# Varying a minibinder against a 2Fe-2S domain protein

The target is a 2Fe-2S iron-sulfur cluster binding domain-containing protein from Myxococcia.

Target sequence: MATVRFLNTDDGEVEVEVPLGTSLLEAAQKAHAPEGSACGGVCACSTCHVHVKKGLNLLSEMEDEENDILDKAFDVEAVSRLGCQAKVEREGVLEVVITRESYETWYNEHPKERHARDERIKLTGSPRTRP

Starting binder sequence: PPPMSEEEMERIFEEFFEYFKDFLIREFKLSEEDLYKILRRMFEREYKKYRYSYSRRLYFYIKFGDYTLVLVRYLYGGRYEYYFEFYEN

Predicted starting complex, target first:
Amino acid sequence: MATVRFLNTDDGEVEVEVPLGTSLLEAAQKAHAPEGSACGGVCACSTCHVHVKKGLNLLSEMEDEENDILDKAFDVEAVSRLGCQAKVEREGVLEVVITRESYETWYNEHPKERHARDERIKLTGSPRTRP
Amino acid sequence: PPPMSEEEMERIFEEFFEYFKDFLIREFKLSEEDLYKILRRMFEREYKKYRYSYSRRLYFYIKFGDYTLVLVRYLYGGRYEYYFEFYEN
Repeated sequence: MATVRFLNTDDGEVEVEVPLGTSLLEAAQKAHAPEGSACGGVCACSTCHVHVKKGLNLLSEMEDEENDILDKAFDVEAVSRLGCQAKVEREGVLEVVITRESYETWYNEHPKERHARDERIKLTGSPRTRP
Repeated sequence: PPPMSEEEMERIFEEFFEYFKDFLIREFKLSEEDLYKILRRMFEREYKKYRYSYSRRLYFYIKFGDYTLVLVRYLYGGRYEYYFEFYEN
């Protein structure tokens, strides 16, 4: 088991425990974190782009196909991964930041949730689901 | 003055890697092989942006976690010189 902590969800930090072999996209789905996946996780788009702030060494090696897709992404850093391709291979703690592009993609894919978030912001000034 | 050739890029990258490797390996707990691949990919991304540039000063910015690694390449005395910078964001 490894801990995947998403640092920048609408509710701040959210973490989940996942078995080895789990992708960062699957971890986000389990955590209900807004990591988009316009291509459905088949390494055809960059919308699952995340920054791995801690635990980069716990992940599977980046293959050339992933690297080629990242060439089309915004805000690429040395710690960038496509969440659908980066699989947890070692136990430990990962700290993951969802990129702005990925966050926006998630809400474009989930319009009911976007509407609910927009209402929370209008009423409370915050996207948080918890007070 | 001509753009950075692929041979120049290769030479500069090897020095760039040697300059930062001990710090980055320790900070990110990476193997030397993994770090080489990560930095090489980032350096090539920067190179692709500027491979046809005739600019007298050229900057590659490589963000690595909370750090920024910088190549500065500039024209001095009719030839290109370069050095590396490092700062925390």

All structures and binding effects here are computed estimates, which only experiments could confirm.

## Helix 2 and the nearby loops

The first variant makes the replacements K29H, R45K and F64L in the starting binder, our template, and likely binds far more loosely. No reliable pose emerges, so the old contacts are the only guide. In the template, loop residue K29 grazes target N57, and F64 on strand 1 rests against target A78 and V79. R45, on helix 2, hydrogen-bonds to target N67 and its backbone, forms a salt bridge with target D71 and lies against target V76. Lysine keeps the charge but lacks arginine's broad hydrogen-bonding head.

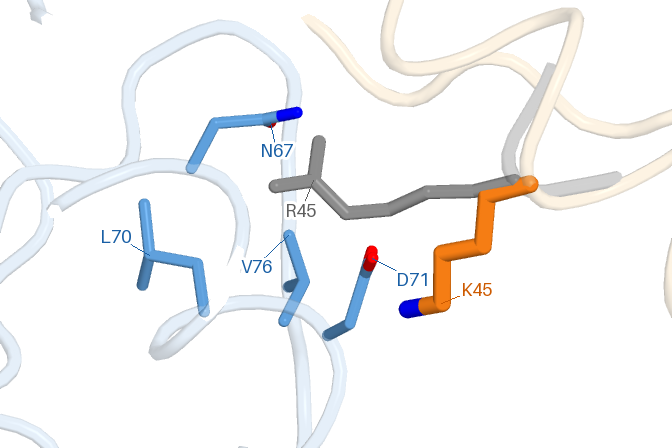
R45K overlaid on the template's pose near target N67, D71 and V76, with the old side chain gray, the new one orange and target residues blue. Each close-up shows one of several predicted models, with close polar atoms joined by dashes; the description keeps to bonds found in a majority of the models.

With F28L, R45K and G65M, predicted binding is much weaker than the template's, and the pose is again uncertain. F28 in helix 1 and G65 in a loop only brush the target, though exchanging glycine can strain a turn. The shared R45K is a suspect, but neither variant tests it alone.

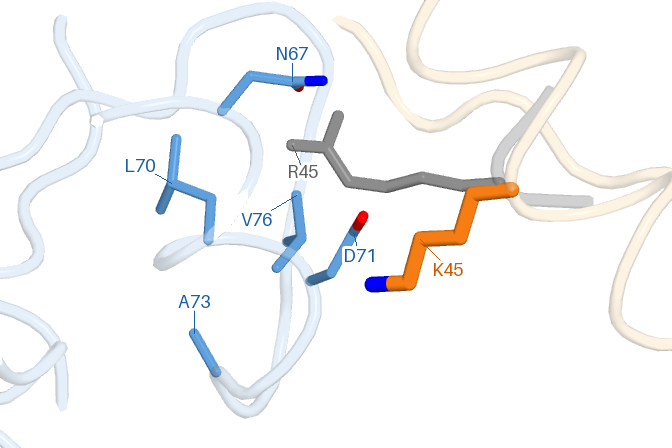
R45K overlaid on the template's pose, with target N67, L70, D71 and V76.

Once I38W, R41S and M42H are made on helix 2, the predicted interaction is badly undermined, with no dependable pose. I38 normally meets target A78, and M42 covers target V76, E77 and A78. R41 lies along target M62 and N67, hydrogen-bonds to the M62 backbone and pairs with target D64. Serine is probably too short for that role, and tryptophan may crowd its site.

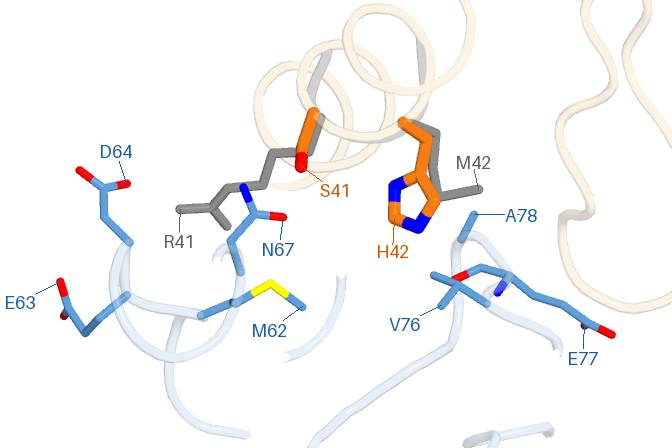
R41S and M42H overlaid on the template's pose, with target M62, D64, N67 and V76 to A78.

Modelled with the target, the R45I, F64H, D66M variant seems a far weaker binder and cannot be placed with confidence. Isoleucine offers neither the charge nor the hydrogen bonds of R45, and histidine makes position 64 more polar. Methionine cannot reproduce the salt bridge from binder loop residue D66 to target K53.

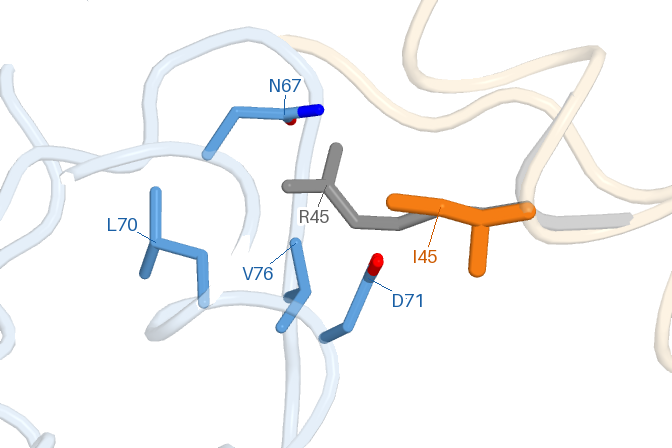
R45I overlaid on the template's pose beside target N67, D71 and V76.

K37E, M42A and K48N together likely loosen binding greatly, and the pose is unresolved. On the template's helix 2, K37 pairs with target E61 and K48 with target D71. The replacements reverse one charge and remove the other, which plausibly suits this acidic surface poorly. Alanine also leaves less side chain to pack at position 42.

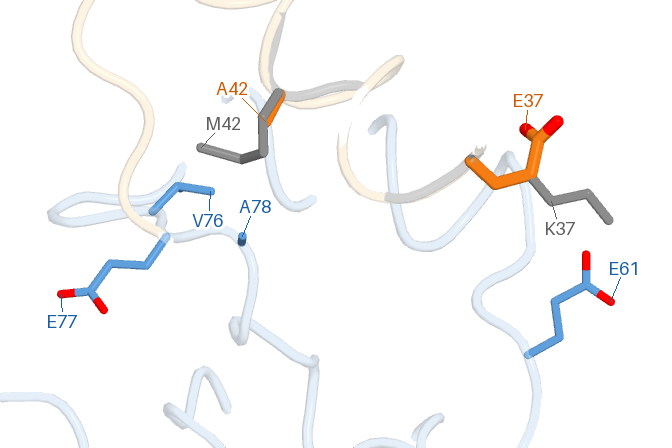
M42A and K37E overlaid on the template's pose, with target E61 and V76 to A78.

## Strand 1 and the charged contacts

Set against the template, the R41A, K63D, F64L variant is expected to bind much more weakly, and it has no credible pose. Alanine cannot supply R41's salt bridge or hydrogen bond. K63, on strand 1, lies against target E77 and makes a main-chain hydrogen bond with target A78, so aspartate would put a negative charge beside another.

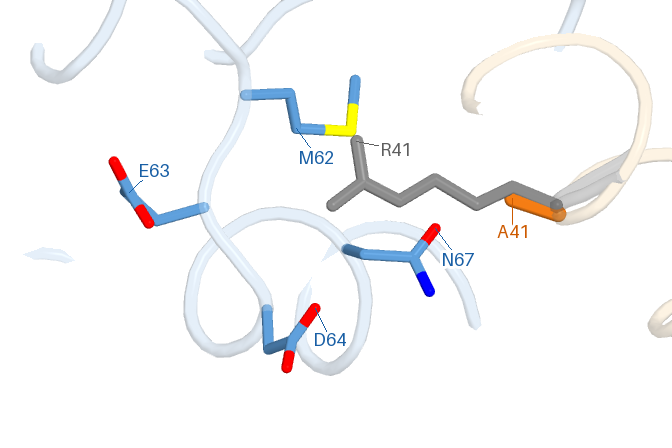
R41A overlaid on the template's pose near target M62, D64 and N67.

After M42H, F64M and D66S, the modelled interaction is greatly weakened. Here the new contacts can be read: H42 still meets target V76, E77 and A78, and M64 still meets target A78 and V79. S66, however, gives up the salt bridge to target K53, and binder R45 loses its hydrogen bond to the target N67 backbone. These polar losses may contribute, and touching the same neighbours need not mean fitting them equally well.

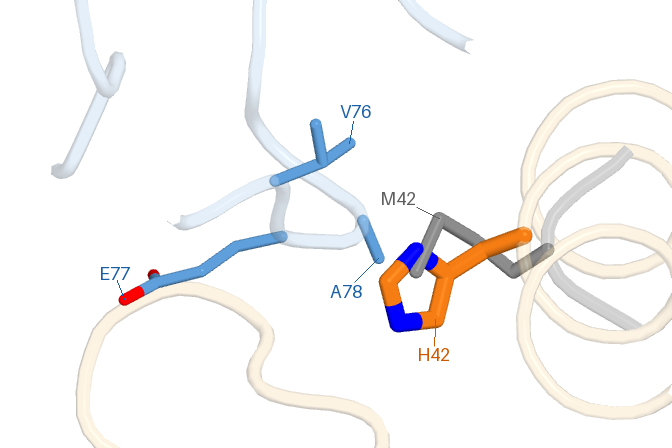
M42H beside target V76, E77 and A78.

The R41Y, R45Q, F64H variant appears to be a much poorer binder in the model, with no settled position on the target. Tyrosine and glutamine can donate hydrogen bonds, but neither can replace the arginines' salt bridges to target D64 and D71. Histidine also offers a less hydrophobic ring to target A78 and V79.

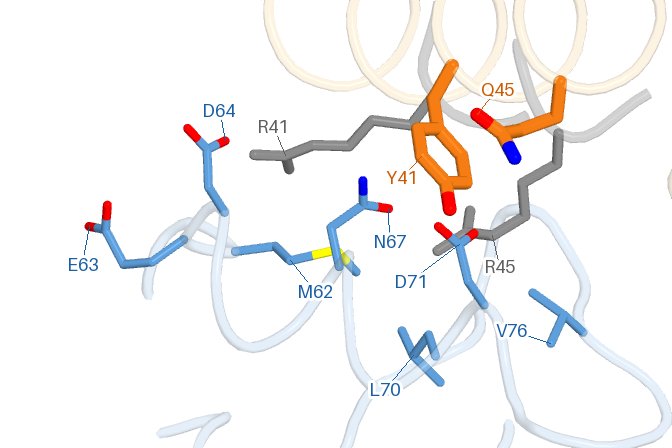
R41Y and R45Q overlaid on the template's pose, with target M62, D64, N67 and D71.

A variant with R45K, K48N and D66R is likely far looser than the template, and its pose is unreliable. Both binder partners of target D71 change, one shortened and one neutralized. Arginine at 66 would also face target K53 with a like charge, so where a positive charge goes probably matters.

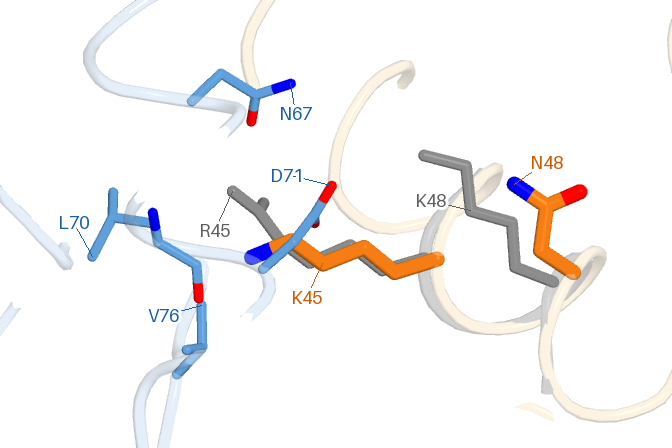
R45K and K48N overlaid on the template's pose near target N67, L70 and D71.

For K29E, I38V and K63R, the prediction is much weaker binding, without a trustworthy pose. Valine trims the side chain facing target A78, arginine preserves the charge beside target E77, and glutamate reverses a charge that only skims target N57. The old contacts do not readily explain so large a drop.

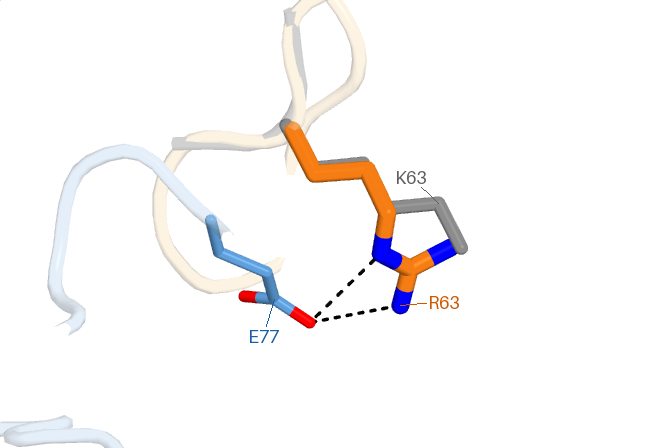
K63R next to target E77.

Introducing K29E, K37E and R45Q severely undermines the predicted interaction and leaves the pose in doubt. Three positive side chains become two acids and an amide. The template's salt bridges from K37 to target E61 and from R45 to target D71 cannot form, and repulsion may add to the cost.

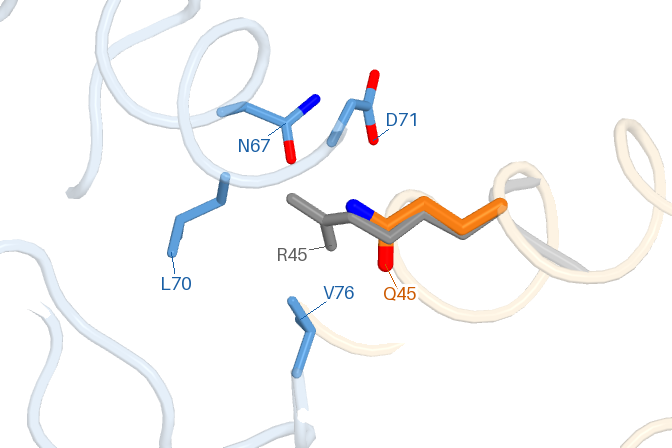
R45Q overlaid on the template's pose among target N67, D71 and V76.

In the modelled complex, K37T, R45E and F64W seem to make a far weaker binder, again with no clear pose. Threonine has no charge to offer target E61, and glutamate at 45 would confront target D71. Tryptophan keeps position 64 aromatic but may be too large against target A78 and V79.

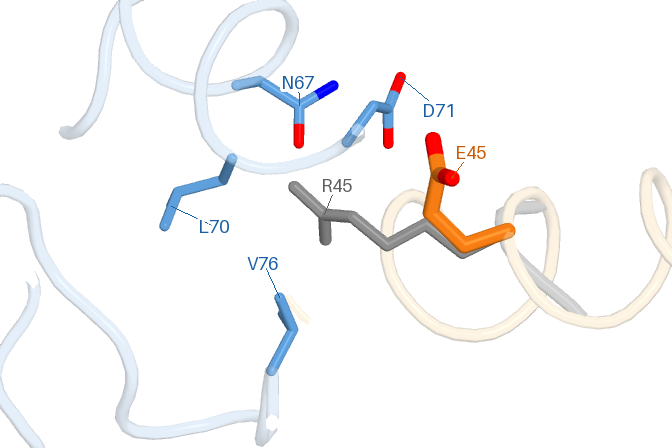
R45E overlaid on the template's pose, with target N67, D71 and V76.

## The end of helix 1 and the face of helix 2

The F28Y, K29G, M42Q variant likely holds the target much more loosely than the template does, and no convincing pose is found. Positions 28 and 29 hardly touch the target, although glycine could make the loop after helix 1 more flexible. Glutamine puts a polar tip where methionine packs on target V76, E77 and A78.

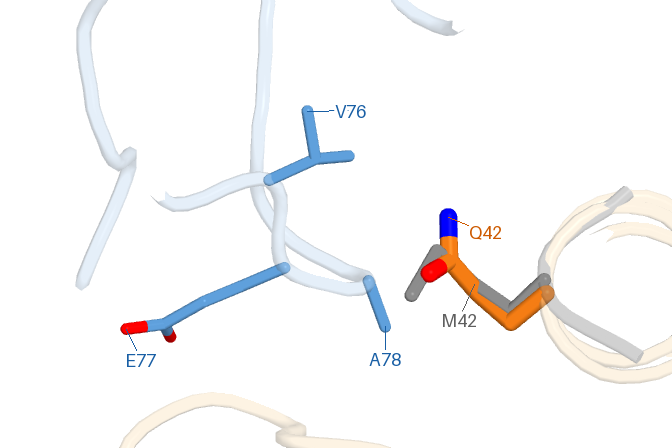
M42Q with target V76, E77 and A78.

Compared with the template, K29G, M42Q and K49R also give far weaker predicted binding and an uncertain pose. K49, on helix 2, has no lasting contact with the target. The repeated K29G and M42Q draw suspicion, but these variants cannot separate their effects.

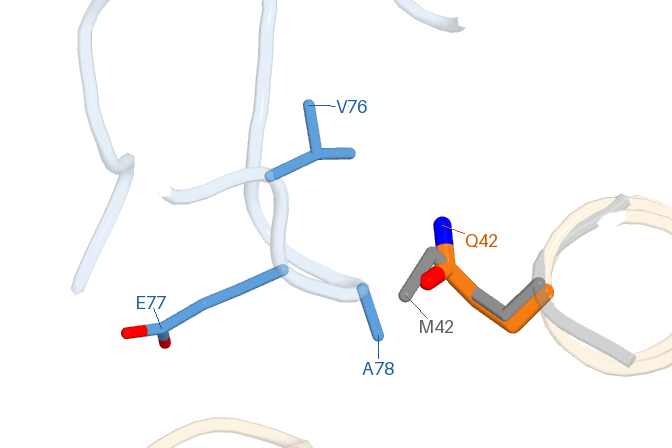
M42Q against the target stretch from V76 to A78.

Once D34R, M42Q and K63R are made, the predicted interaction is strengthened, and this variant becomes the template. On helix 2, D34 has no stable contact, whereas R34 hydrogen-bonds to the target L59 backbone and lies against target E61, despite the like charge of target R81 nearby. Q42 hydrogen-bonds to the target E77 backbone and still meets target A78. R63 keeps the contacts of K63 and adds a salt bridge to target E77.

The new polar contacts plausibly explain the gain, but no single replacement can be credited. M42Q and K63R both appear in earlier variants that fare poorly, so their value may depend on what accompanies them.

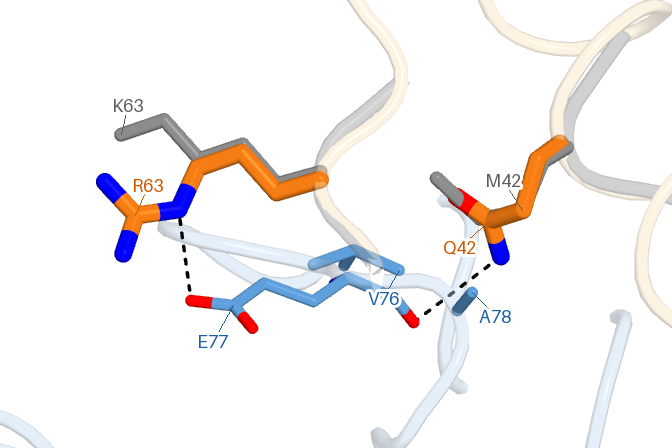
M42Q and K63R with target V76, E77 and A78.

Adding F28Y, E44K and R56Y gives what seems, in the model, a stronger binder, and all three carry forward into the template. Y28 only brushes target K53 and N57, where F28 brushes target N57 and V79. Neither position 44 on helix 2 nor position 56 in a loop holds the target before or after.

The gains appear elsewhere in the binder. Q42 now hydrogen-bonds to the target V76 backbone, R63 adds a salt bridge to target D75, and the G65 backbone bonds to target E77. The replacements may subtly reseat the binder, but their own contacts do not explain the improvement.

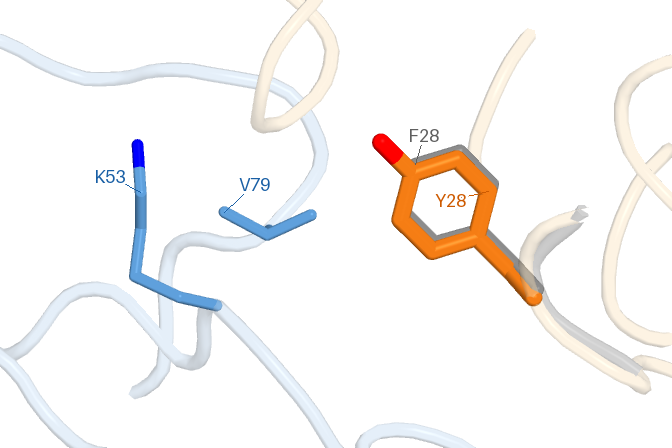
F28Y near target K53 and V79.

With L30Y, Q42M and R45Y, binding is likely far looser than in this template, which stays, and the pose becomes unreliable. Tyrosine enlarges loop residue L30, which rests on target N57. Restoring methionine removes the amide that bonds to the target V76 backbone. Tyrosine at 45 cannot make the salt bridge to target D71.

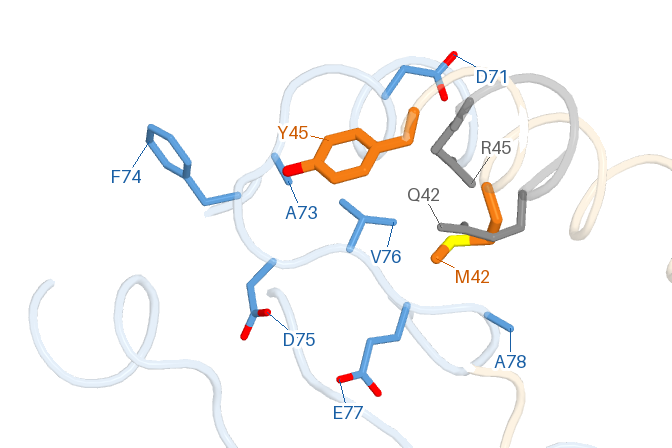
Q42M and R45Y overlaid on the template's pose, with target D71 and V76 to A78.

Against the same template, the I38R, Q42H, R63H variant is predicted to bind much more weakly and is not kept. R38 adds packing on target L56 and hydrogen bonds to the backbone of target A78 and S80, but sits close to positively charged target R81. H42 bonds to the backbone of target A78 instead of V76. H63 keeps its main-chain bond but loses the salt bridges to target D75 and E77. Binder K48 also lets go of target D71, and binder G65 of target E77. The lost charge pairs probably outweigh the added hydrogen bonds.

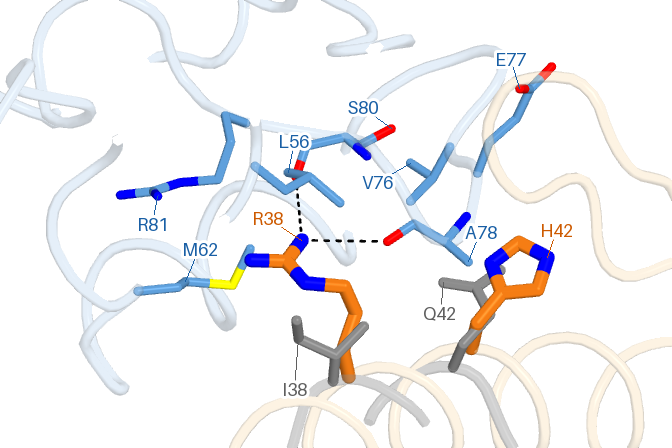
I38R and Q42H among target L56, V76 to A78, S80 and R81.

## What this target wants from a binder

The best design carries F28Y, D34R, M42Q, E44K, R56Y and K63R. It is predicted to bind far better than the starting binder, with a confidently modelled interface.

Final binder sequence: PPPMSEEEMERIFEEFFEYFKDFLIREYKLSEERLYKILRRQFKREYKKYRYSYSYRLYFYIRFGDYTLVLVRYLYGGRYEYYFEFYEN

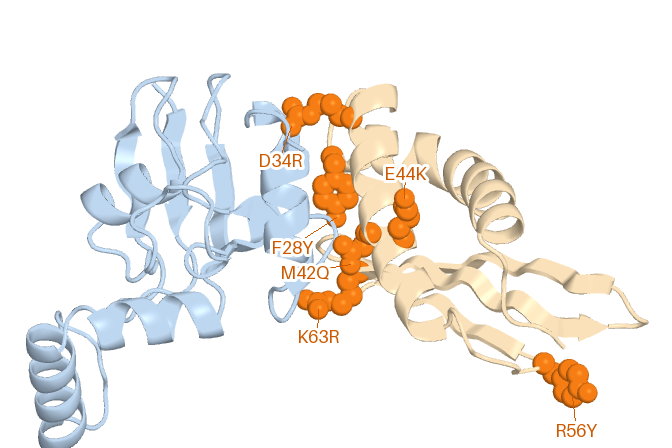
The final complex, with the target pale blue, the binder pale orange and side chains that differ from the start as orange spheres.

The predictions favor long, positive side chains along helix 2, facing the target's acids: K37 for target E61, R41 for target D64, and R45 and K48 for target D71. The arginines also supply hydrogen bonds, as does R34 to the target L59 backbone. Every variant that replaces R41 or R45 fares far worse, even with lysine at 45, though always alongside other changes.

At the target's D75 to V79 stretch, the favored design combines hydrophobic packing from I38 and F64 with a hydrogen-bonding glutamine at 42. R63 pairs with target D75 and E77, and the main chain at binder positions 63 and 65 adds hydrogen bonds. At the edge, binder L30 rests on target N57.

The predictions argue against removing or reversing the positive charges that face the target's acids, and against exchanging I38 or F64. Every variant altering binder K29 also fares poorly, despite its slight contact. Since no replacement is tested alone, these preferences are best read as applying to combinations of residues.